The target was a DUF2218 domain-containing protein from an unclassified Marinobacter, possibly a single domain of it.

Target sequence: MKKESPPVKTLQTIVAIEQPSLLLNRLCKHFRHKVPAEWDEHQGRVEFKPGLCLLTAEGNRLHILLEAETDSALESLKMILDIHIQRMARKEELELTWESAPT

Starting nanobody, numbered sequentially along the chain: DVQLVESGGGLVQAGGSLGLSCAASGTSISSGRVGWYRQAPGKQREMVATSFSNFKPNYADSAKGRFTISRDNAKNTVYLQMNSLKPEDTAVYYCNYLNFNPGQLAQEYWGQGTQVTVSS

Backbone model:
Amino acid sequence: MKKESPPVKTLQTIVAIEQPSLLLNRLCKHFRHKVPAEWDEHQGRVEFKPGLCLLTAEGNRLHILLEAETDSALESLKMILDIHIQRMARKEELELTWESAPT
Amino acid sequence: DVQLVESGGGLVQAGGSLGLSCAASGTSISSGRVGWYRQAPGKQREMVATSFSNFKPNYADSAKGRFTISRDNAKNTVYLQMNSLKPEDTAVYYCNYLNFNPGQLAQEYWGQGTQVTVSS
């Protein structure tokens, strides 16, 4: 029997950056002004209206996972993250590739 | 290989309580996002509760104030305590784990489900 997936959809990316915890802090601190957010040096959770953003920093990588009920909501979250990551990572040209979680 | 096995389902009267467990093997759940979903006959599967790190859990509106998600990392097990049960809570309950280890793309895992039936 084929397993039915829930309507929750995901997109994820891994950002290669020298100081991933610094980027984590900048992102979460910025969004905390607008939406609920909790974070520490290694992990973060931001509760946007269209969906949820989970972050994990280790080594030279920041892993970002987006969750939402619709593709439209995921695209909105992706756009928000793309813009703010580019701005807050500063002078690095980051190439972000977003992928769905495999099942 | 990763396995999630739910247990604790059964028949309970409205107003009653039931505790579900989900034992994970083949991976540690400590670094990932865990969750409980449910599917009633003829309906889409829906989120009930999720937990990530030490942060505040997320709950569906229908679960807030009645259900509590928790985990025991030493036992590699996720729990759902359900109180004040209603007939509307009747469903197959599924454990879900999103592997969220640093430097790896997340992978999603599901258990086989456990039936919860709430009689009026």
């Amino acid at each position: 029997m084929k397993k039915e997936s829930p309507p929750v959809k995901t997109l994820q990316t891994i950002v290669a950056i020298e100081q991933p915890s610094l980027l984590l802090n900048r992102l979460c601190k910025h969004f905390r002004h607008k939406v609920p957010a909790e974070w520490d040096e290694h992990q973060g959770r931001v509760e946007f209206k269209p969906g949820l953003c989970l972050l994990t920093a280790e080594g030279n990588r920041l892993h970002i996972l987006l969750e939402a009920e619709t593709d439209s909501a995921l695209e909105s979250l992706k756009m928000i993250l793309d813009i703010h990551i580019q701005r807050m990572a500063r002078k690095e040209e980051l190439e972000l590739t977003w992928e769905s979680a495999p099942t | 290989d990763v396995q999630l096995v739910e247990s604790g389902g059964g028949l309970v009267q409205a107003g009653g309580s039931l505790g579900l467990s989900c034992a994970a093997s083949g991976t540690s759940i400590s670094s990932g996002r865990v969750g409980w979903y449910r599917q009633a006959p003829g309906k889409q599967r829906e989120m009930v509760a999720t937990s990530f790190s030490n942060f505040k859990p997320n709950y569906a509106d229908s679960a807030k104030g009645r259900f509590t998600i928790s985990r025991d990392n030493a036992k590699n097990t996720v729990y759902l305590q359900m109180n004040s049960l209603k007939p509307e809570d009747t469903a197959v309950y599924y454990c879900n784990y999103l592997n969220f280890n640093p430097g790896q793309l997340a992978q999603e895992y599901w258990g086989q489900g456990t039936q919860v039936t709430v009689s009026s």

All structures and changes in binding described here were predicted by computation, and none was confirmed by measurement.

The first round combined K56→S in CDR2 with P102→A in CDR3, and the binder was predicted to hold the target more firmly. K56 had hydrogen-bonded to target E38 through the backbone. Serine kept that bond and added a side-chain bond to E38 and a backbone bond to target R45. A102 lay against target E58, as the proline had, while binder F100 reached target I64 and binder N101 gained a backbone bond to target H63. Neither mutation could be credited alone, and both entered the current lead.

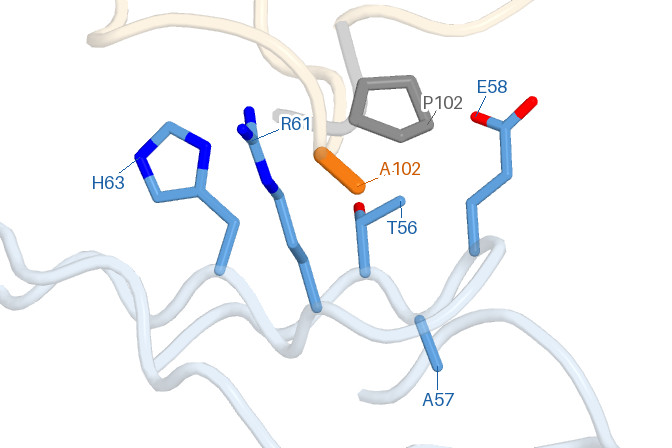
P102→A near target T56, E58 and R61, with the old side chain gray, the new one orange and target residues blue. Each close-up shows one of several predicted models, with close polar atoms joined by dashes; the text counts only contacts that most of the models share.

Bearing L105→Y in CDR3, the binder was expected to bind with about the same strength. Tyrosine rested on target Q12, I14 and E99, just as leucine had. The site apparently had room for a ring but offered it no new partner. L105 stayed.

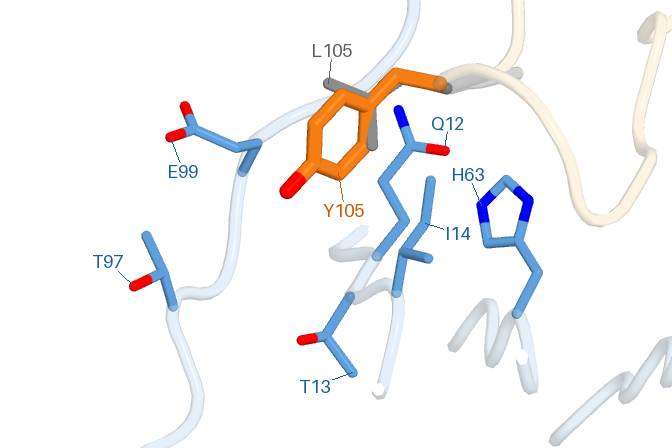
L105→Y beside target Q12, I14 and E99.

When the binder took on A102→D, its predicted engagement with the target was impaired. Aspartate still packed against target E58, but brought a negative charge close to that glutamate. Repulsion between the two was the likely cause, and alanine was kept.

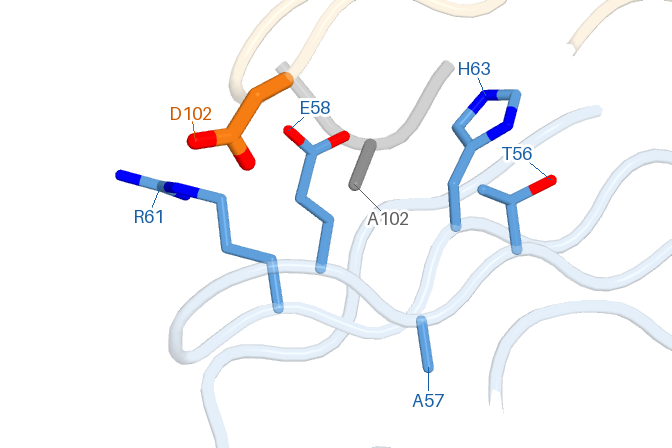
A102→D among target T56, E58 and R61.

With S56→E, the modelled binder held the target about as firmly as before. The backbone bonds to target E38 and R45 survived, while serine's side-chain bond to E38 gave way to simple packing. This suggested that the position worked mainly through its backbone. The current lead retained serine.

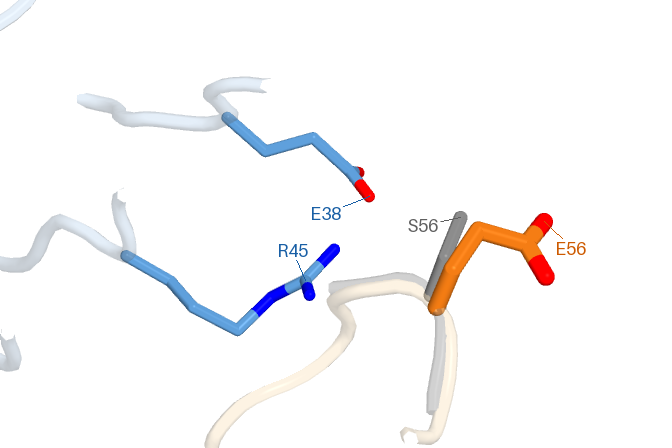
S56→E next to target E38 and R45.

Bearing F52→W in CDR2, the binder was predicted to bind more strongly. Phenylalanine had covered target Q43 and L54, and the larger indole extended that coverage to G44 and R45. Glycine has no side chain, so it plausibly left a flat stretch of strand for a broad ring to lie on. Elsewhere, binder A102 met target T56 and framework W110 met target P7. W52 joined the current lead.

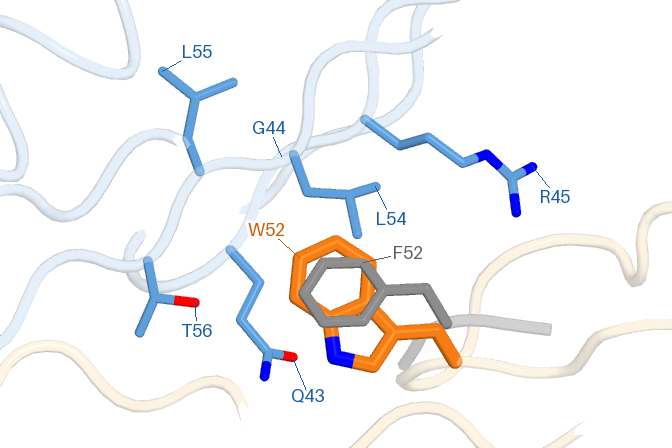
F52→W with target Q43, G44, R45 and L54.

After N54→T in CDR2, computed engagement was essentially preserved. Asparagine had no steady partner, and threonine only grazed target D40, so the position seemed peripheral. Binder E108 also came near the like-charged target E67, without an evident net cost. The mutation was not adopted.

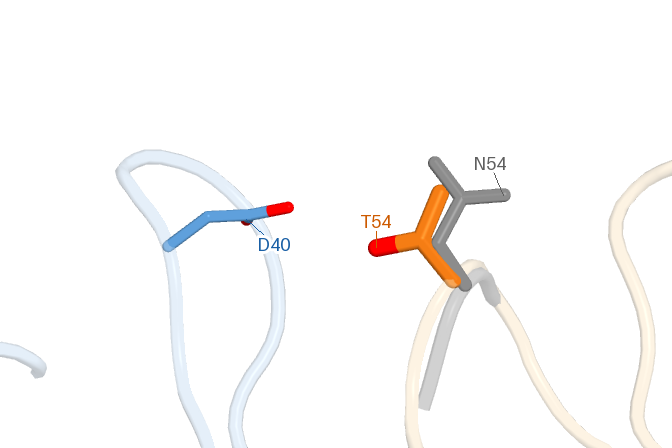
N54→T near target D40.

With A102→L and G103→Y together in CDR3, the binder was predicted to hold the target far less firmly. Leucine kept alanine's contacts with target T56 and E58 but traded R61 for A57 and H63. G103 had made a backbone hydrogen bond to R61, which tyrosine merely brushed. Binder Q104 lost its backbone bond to H63, although the binder's own R45 reached target P7. Added bulk or the loss of glycine's flexibility may have distorted the loop, but the two mutations could not be separated. Both were dropped.

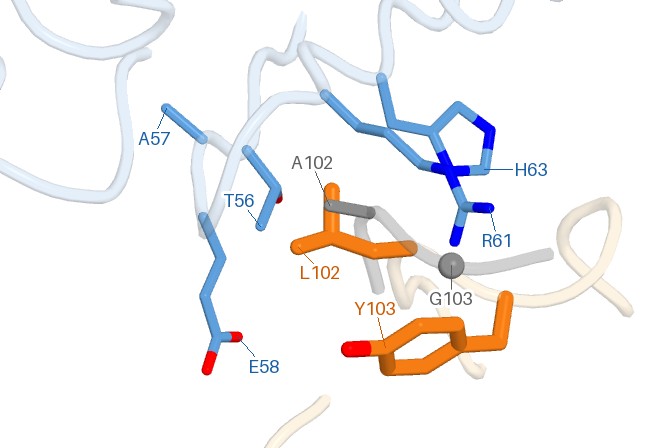
A102→L and G103→Y alongside target T56, A57, E58, R61 and H63.

Bearing F100→Y and A106→L in CDR3, the binder was expected to bind far more weakly. In the current lead, F100 sat on a largely nonpolar patch of target L54, L55, T56, H63, I64 and L65, and A106 made a backbone bond to target Q12. The variant could not be placed reliably on the target, leaving no new contacts to explain the result. The pair was discarded.

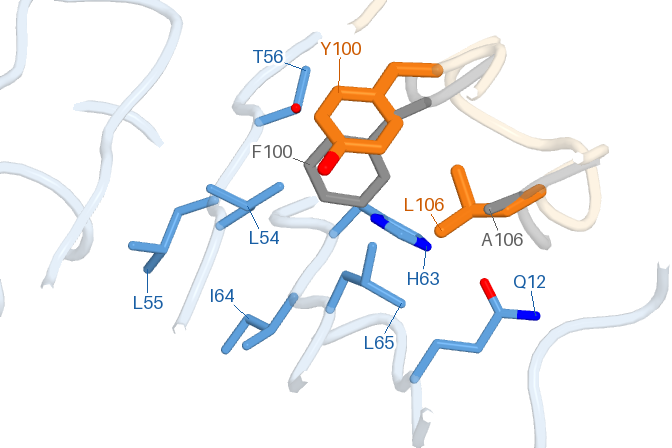
F100→Y and A106→L with target Q12, L54, T56, H63 and L65.

Once the binder took on L98→Q in CDR3, its predicted engagement was severely impaired. Leucine had only skimmed target L54, L65 and E67, and glutamine skimmed L65 alone. Binder W52 lost target R45, and binder W110 lost target P7. Such light direct contacts hardly explained the size of the drop. Leucine may have supported the loop, or suited the neighboring target leucines better than a polar amide did. It was retained.

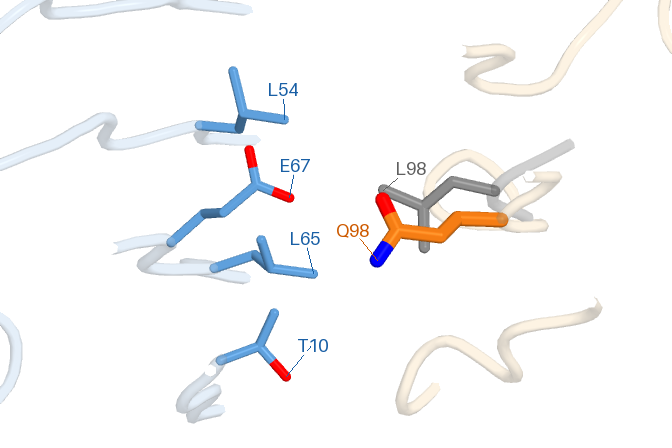
L98→Q near target L54, L65 and E67.

With F100→Y alone, the modelled binder held the target far less firmly. Tyrosine formed hydrogen bonds to the target backbone around L54 to T56 and at H63, and to the T56 side chain, but no longer packed on L55 or I64. Binder W52 also lost target R45, and binder G103 lost its bond to target R61. Burying a hydroxyl here probably cost more in desolvation and displacement than the new bonds repaid. F100 stayed.

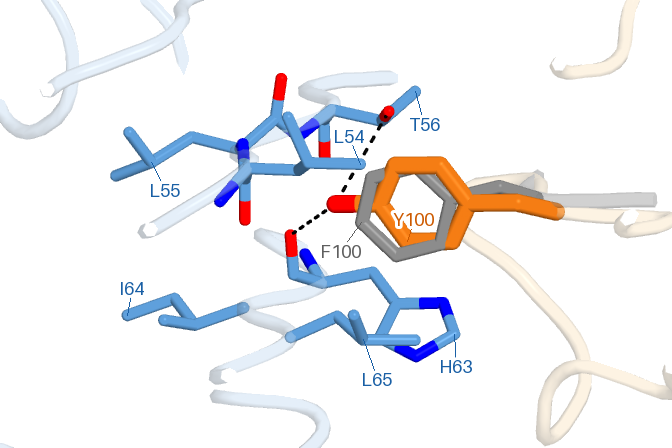
F100→Y among target L54, L55, T56, H63, I64 and L65.

Bearing F55→V in CDR2 and L105→F in CDR3, the binder was predicted to bind far more weakly. F55 had spread across target E38, W39, Q43, G44 and R45, and L105 had touched target Q12, I14 and E99. No dependable binding arrangement emerged for the variant. Valine seemed too small to cover the F55 site, though this round alone could not assign blame. Neither mutation was kept.

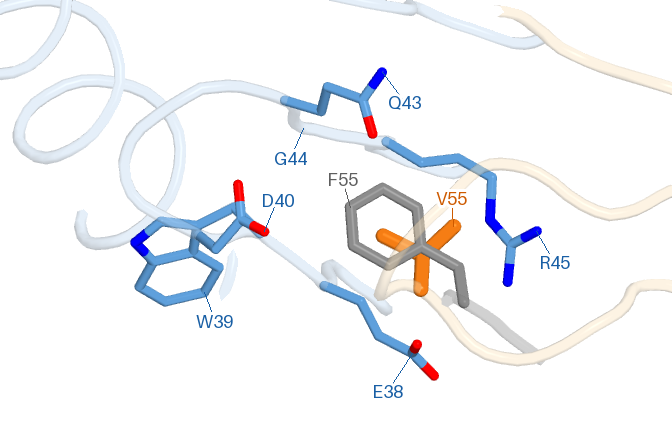
F55→V with target E38, W39, Q43, G44 and R45.

When the binder took on A102→T and A106→H, its computed engagement was greatly impaired. The alanines had been close to the target, A102 against T56, E58 and R61, and A106 backbone-bonded to Q12. Either larger side chain could have crowded its site, but the modelled complex was too uncertain to tell. Both alanines remained.

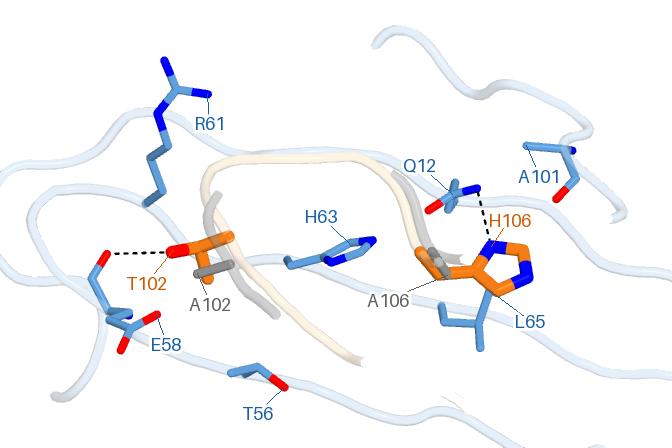
A102→T and A106→H near target Q12, T56, E58 and R61.

With L105→F alone, the binder was predicted to hold the target about as firmly as the current lead. Phenylalanine met the same target Q12, I14 and E99 as leucine and tyrosine. That tolerance pointed to F55→V as the main cause of the loss when the two were paired. L105 was left in place.

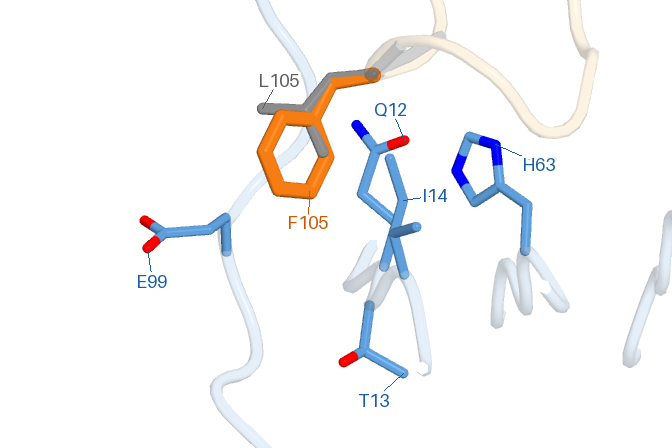
L105→F beside target Q12, I14 and E99.

Bearing F55→Y, the binder was expected to bind less strongly. Tyrosine gained hydrogen bonds to the backbone of target D40 and Q43, but lost phenylalanine's packing on W39. Binder W52 slid from target G44 and R45 toward T56, binder Y37 moved from target P7 to V8, and binder R33 packed on target E67. Satisfying the hydroxyl seemed to have pulled the CDR2 rings out of their better fit, so F55 was kept.

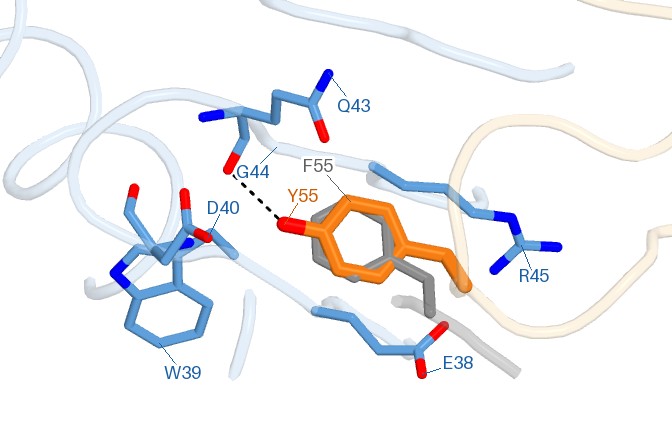
F55→Y with target E38, W39, D40, Q43, G44 and R45.

When the binder took on both F55→Y and A106→L, its predicted engagement fell sharply. With no trustworthy placement for the variant, the fate of the F55 packing and of the A106 bond to target Q12 was unknown. The drop exceeded that for F55→Y alone, suggesting that leucine at 106 added a penalty, perhaps by obstructing the backbone's approach. The current lead was unchanged.

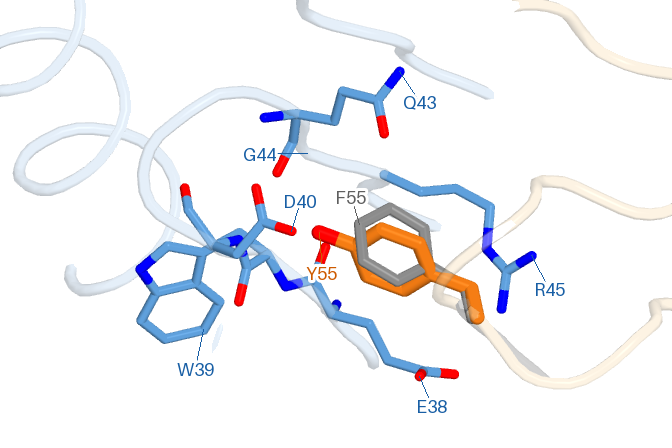
F55→Y near target E38, W39, Q43 and R45, with the variant laid onto the earlier design's pose.

With F100→I, the modelled binder held the target about as firmly as before. Isoleucine made only glancing contact with target L54, T56 and H63, and binder N101 and Q104 lost their backbone bonds to H63. These thinner contacts did not explain the even outcome. Set beside tyrosine, the result suggested that being nonpolar mattered more here than being aromatic. Phenylalanine was retained.

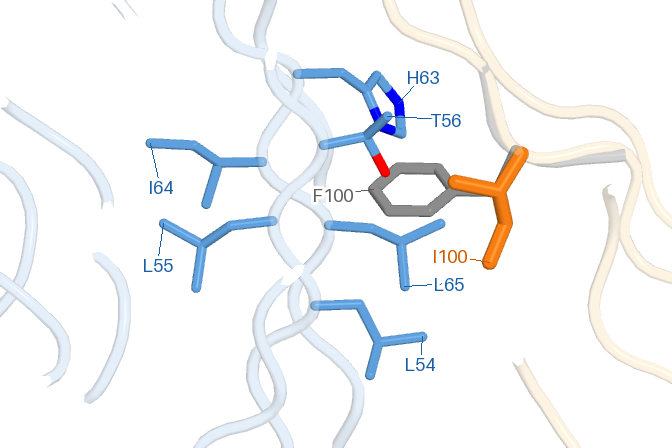
F100→I near target L54, T56 and H63.

Bearing R33→V in CDR1, the binder was predicted to bind far more weakly. Arginine had formed a salt bridge with target E67, whereas the short, uncharged valine only brushed target L54. Binder W52 and A102 made new contacts with target T56, and binder R45 with target P7, but these apparently could not replace the charge pair. R33 stayed.

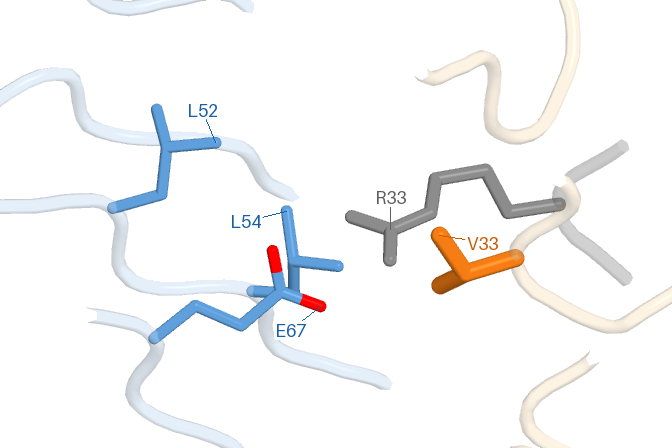
R33→V with target L52, L54 and E67.

When the binder took on N58→Q in CDR2, its computed engagement was enhanced. In the current lead, asparagine had scarcely reached target R45 and E47. Glutamine, longer by a methylene, packed along R45 and hydrogen-bonded to E47. The extra reach probably let the same amide chemistry find a partner, and Q58 was carried forward.

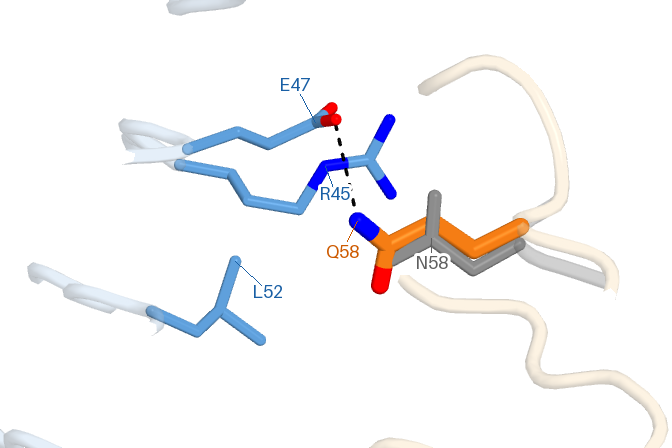
N58→Q next to target R45, E47 and L52.

The best design carried F52→W, K56→S, N58→Q and P102→A, and was predicted to bind far better than the starting nanobody, with a confidently modelled interface.

Final sequence: DVQLVESGGGLVQAGGSLGLSCAASGTSISSGRVGWYRQAPGKQREMVATSWSNFSPQYADSAKGRFTISRDNAKNTVYLQMNSLKPEDTAVYYCNYLNFNAGQLAQEYWGQGTQVTVSS

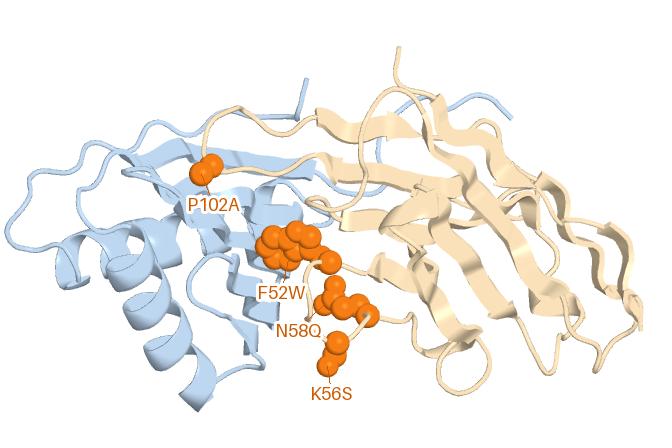
The final complex, with the target pale blue, the binder pale orange and side chains that differ from the start as orange spheres.

The predictions favored a binder that covered the target's strands with nonpolar side chains and added well-placed polar contacts around them. In CDR2, that meant tryptophan at 52 over target Q43 to R45 and L54, phenylalanine at 55 reaching target W39, and glutamine at 58 reaching target E47. Position 56 appeared to contribute chiefly backbone bonds. In CDR1, arginine at 33 was favored as the partner of target E67.

In CDR3, the models preferred leucine at 98 and a nonpolar residue at 100, either phenylalanine or isoleucine, facing target L54, T56 and H63. Small residues at 102, 103 and 106 went with backbone bonds from the loop to target R61, H63 and Q12, although the evidence against bulk there came only from paired mutations. Binder positions 54 and 105 tolerated the replacements tried.

The predictions argued against a negative charge at 102 beside target E58, a polar side chain at 98, and valine in place of R33 or F55. They also disfavored tyrosine at 55 and 100, where new hydrogen bonds came with poorer packing and weaker modelled binding.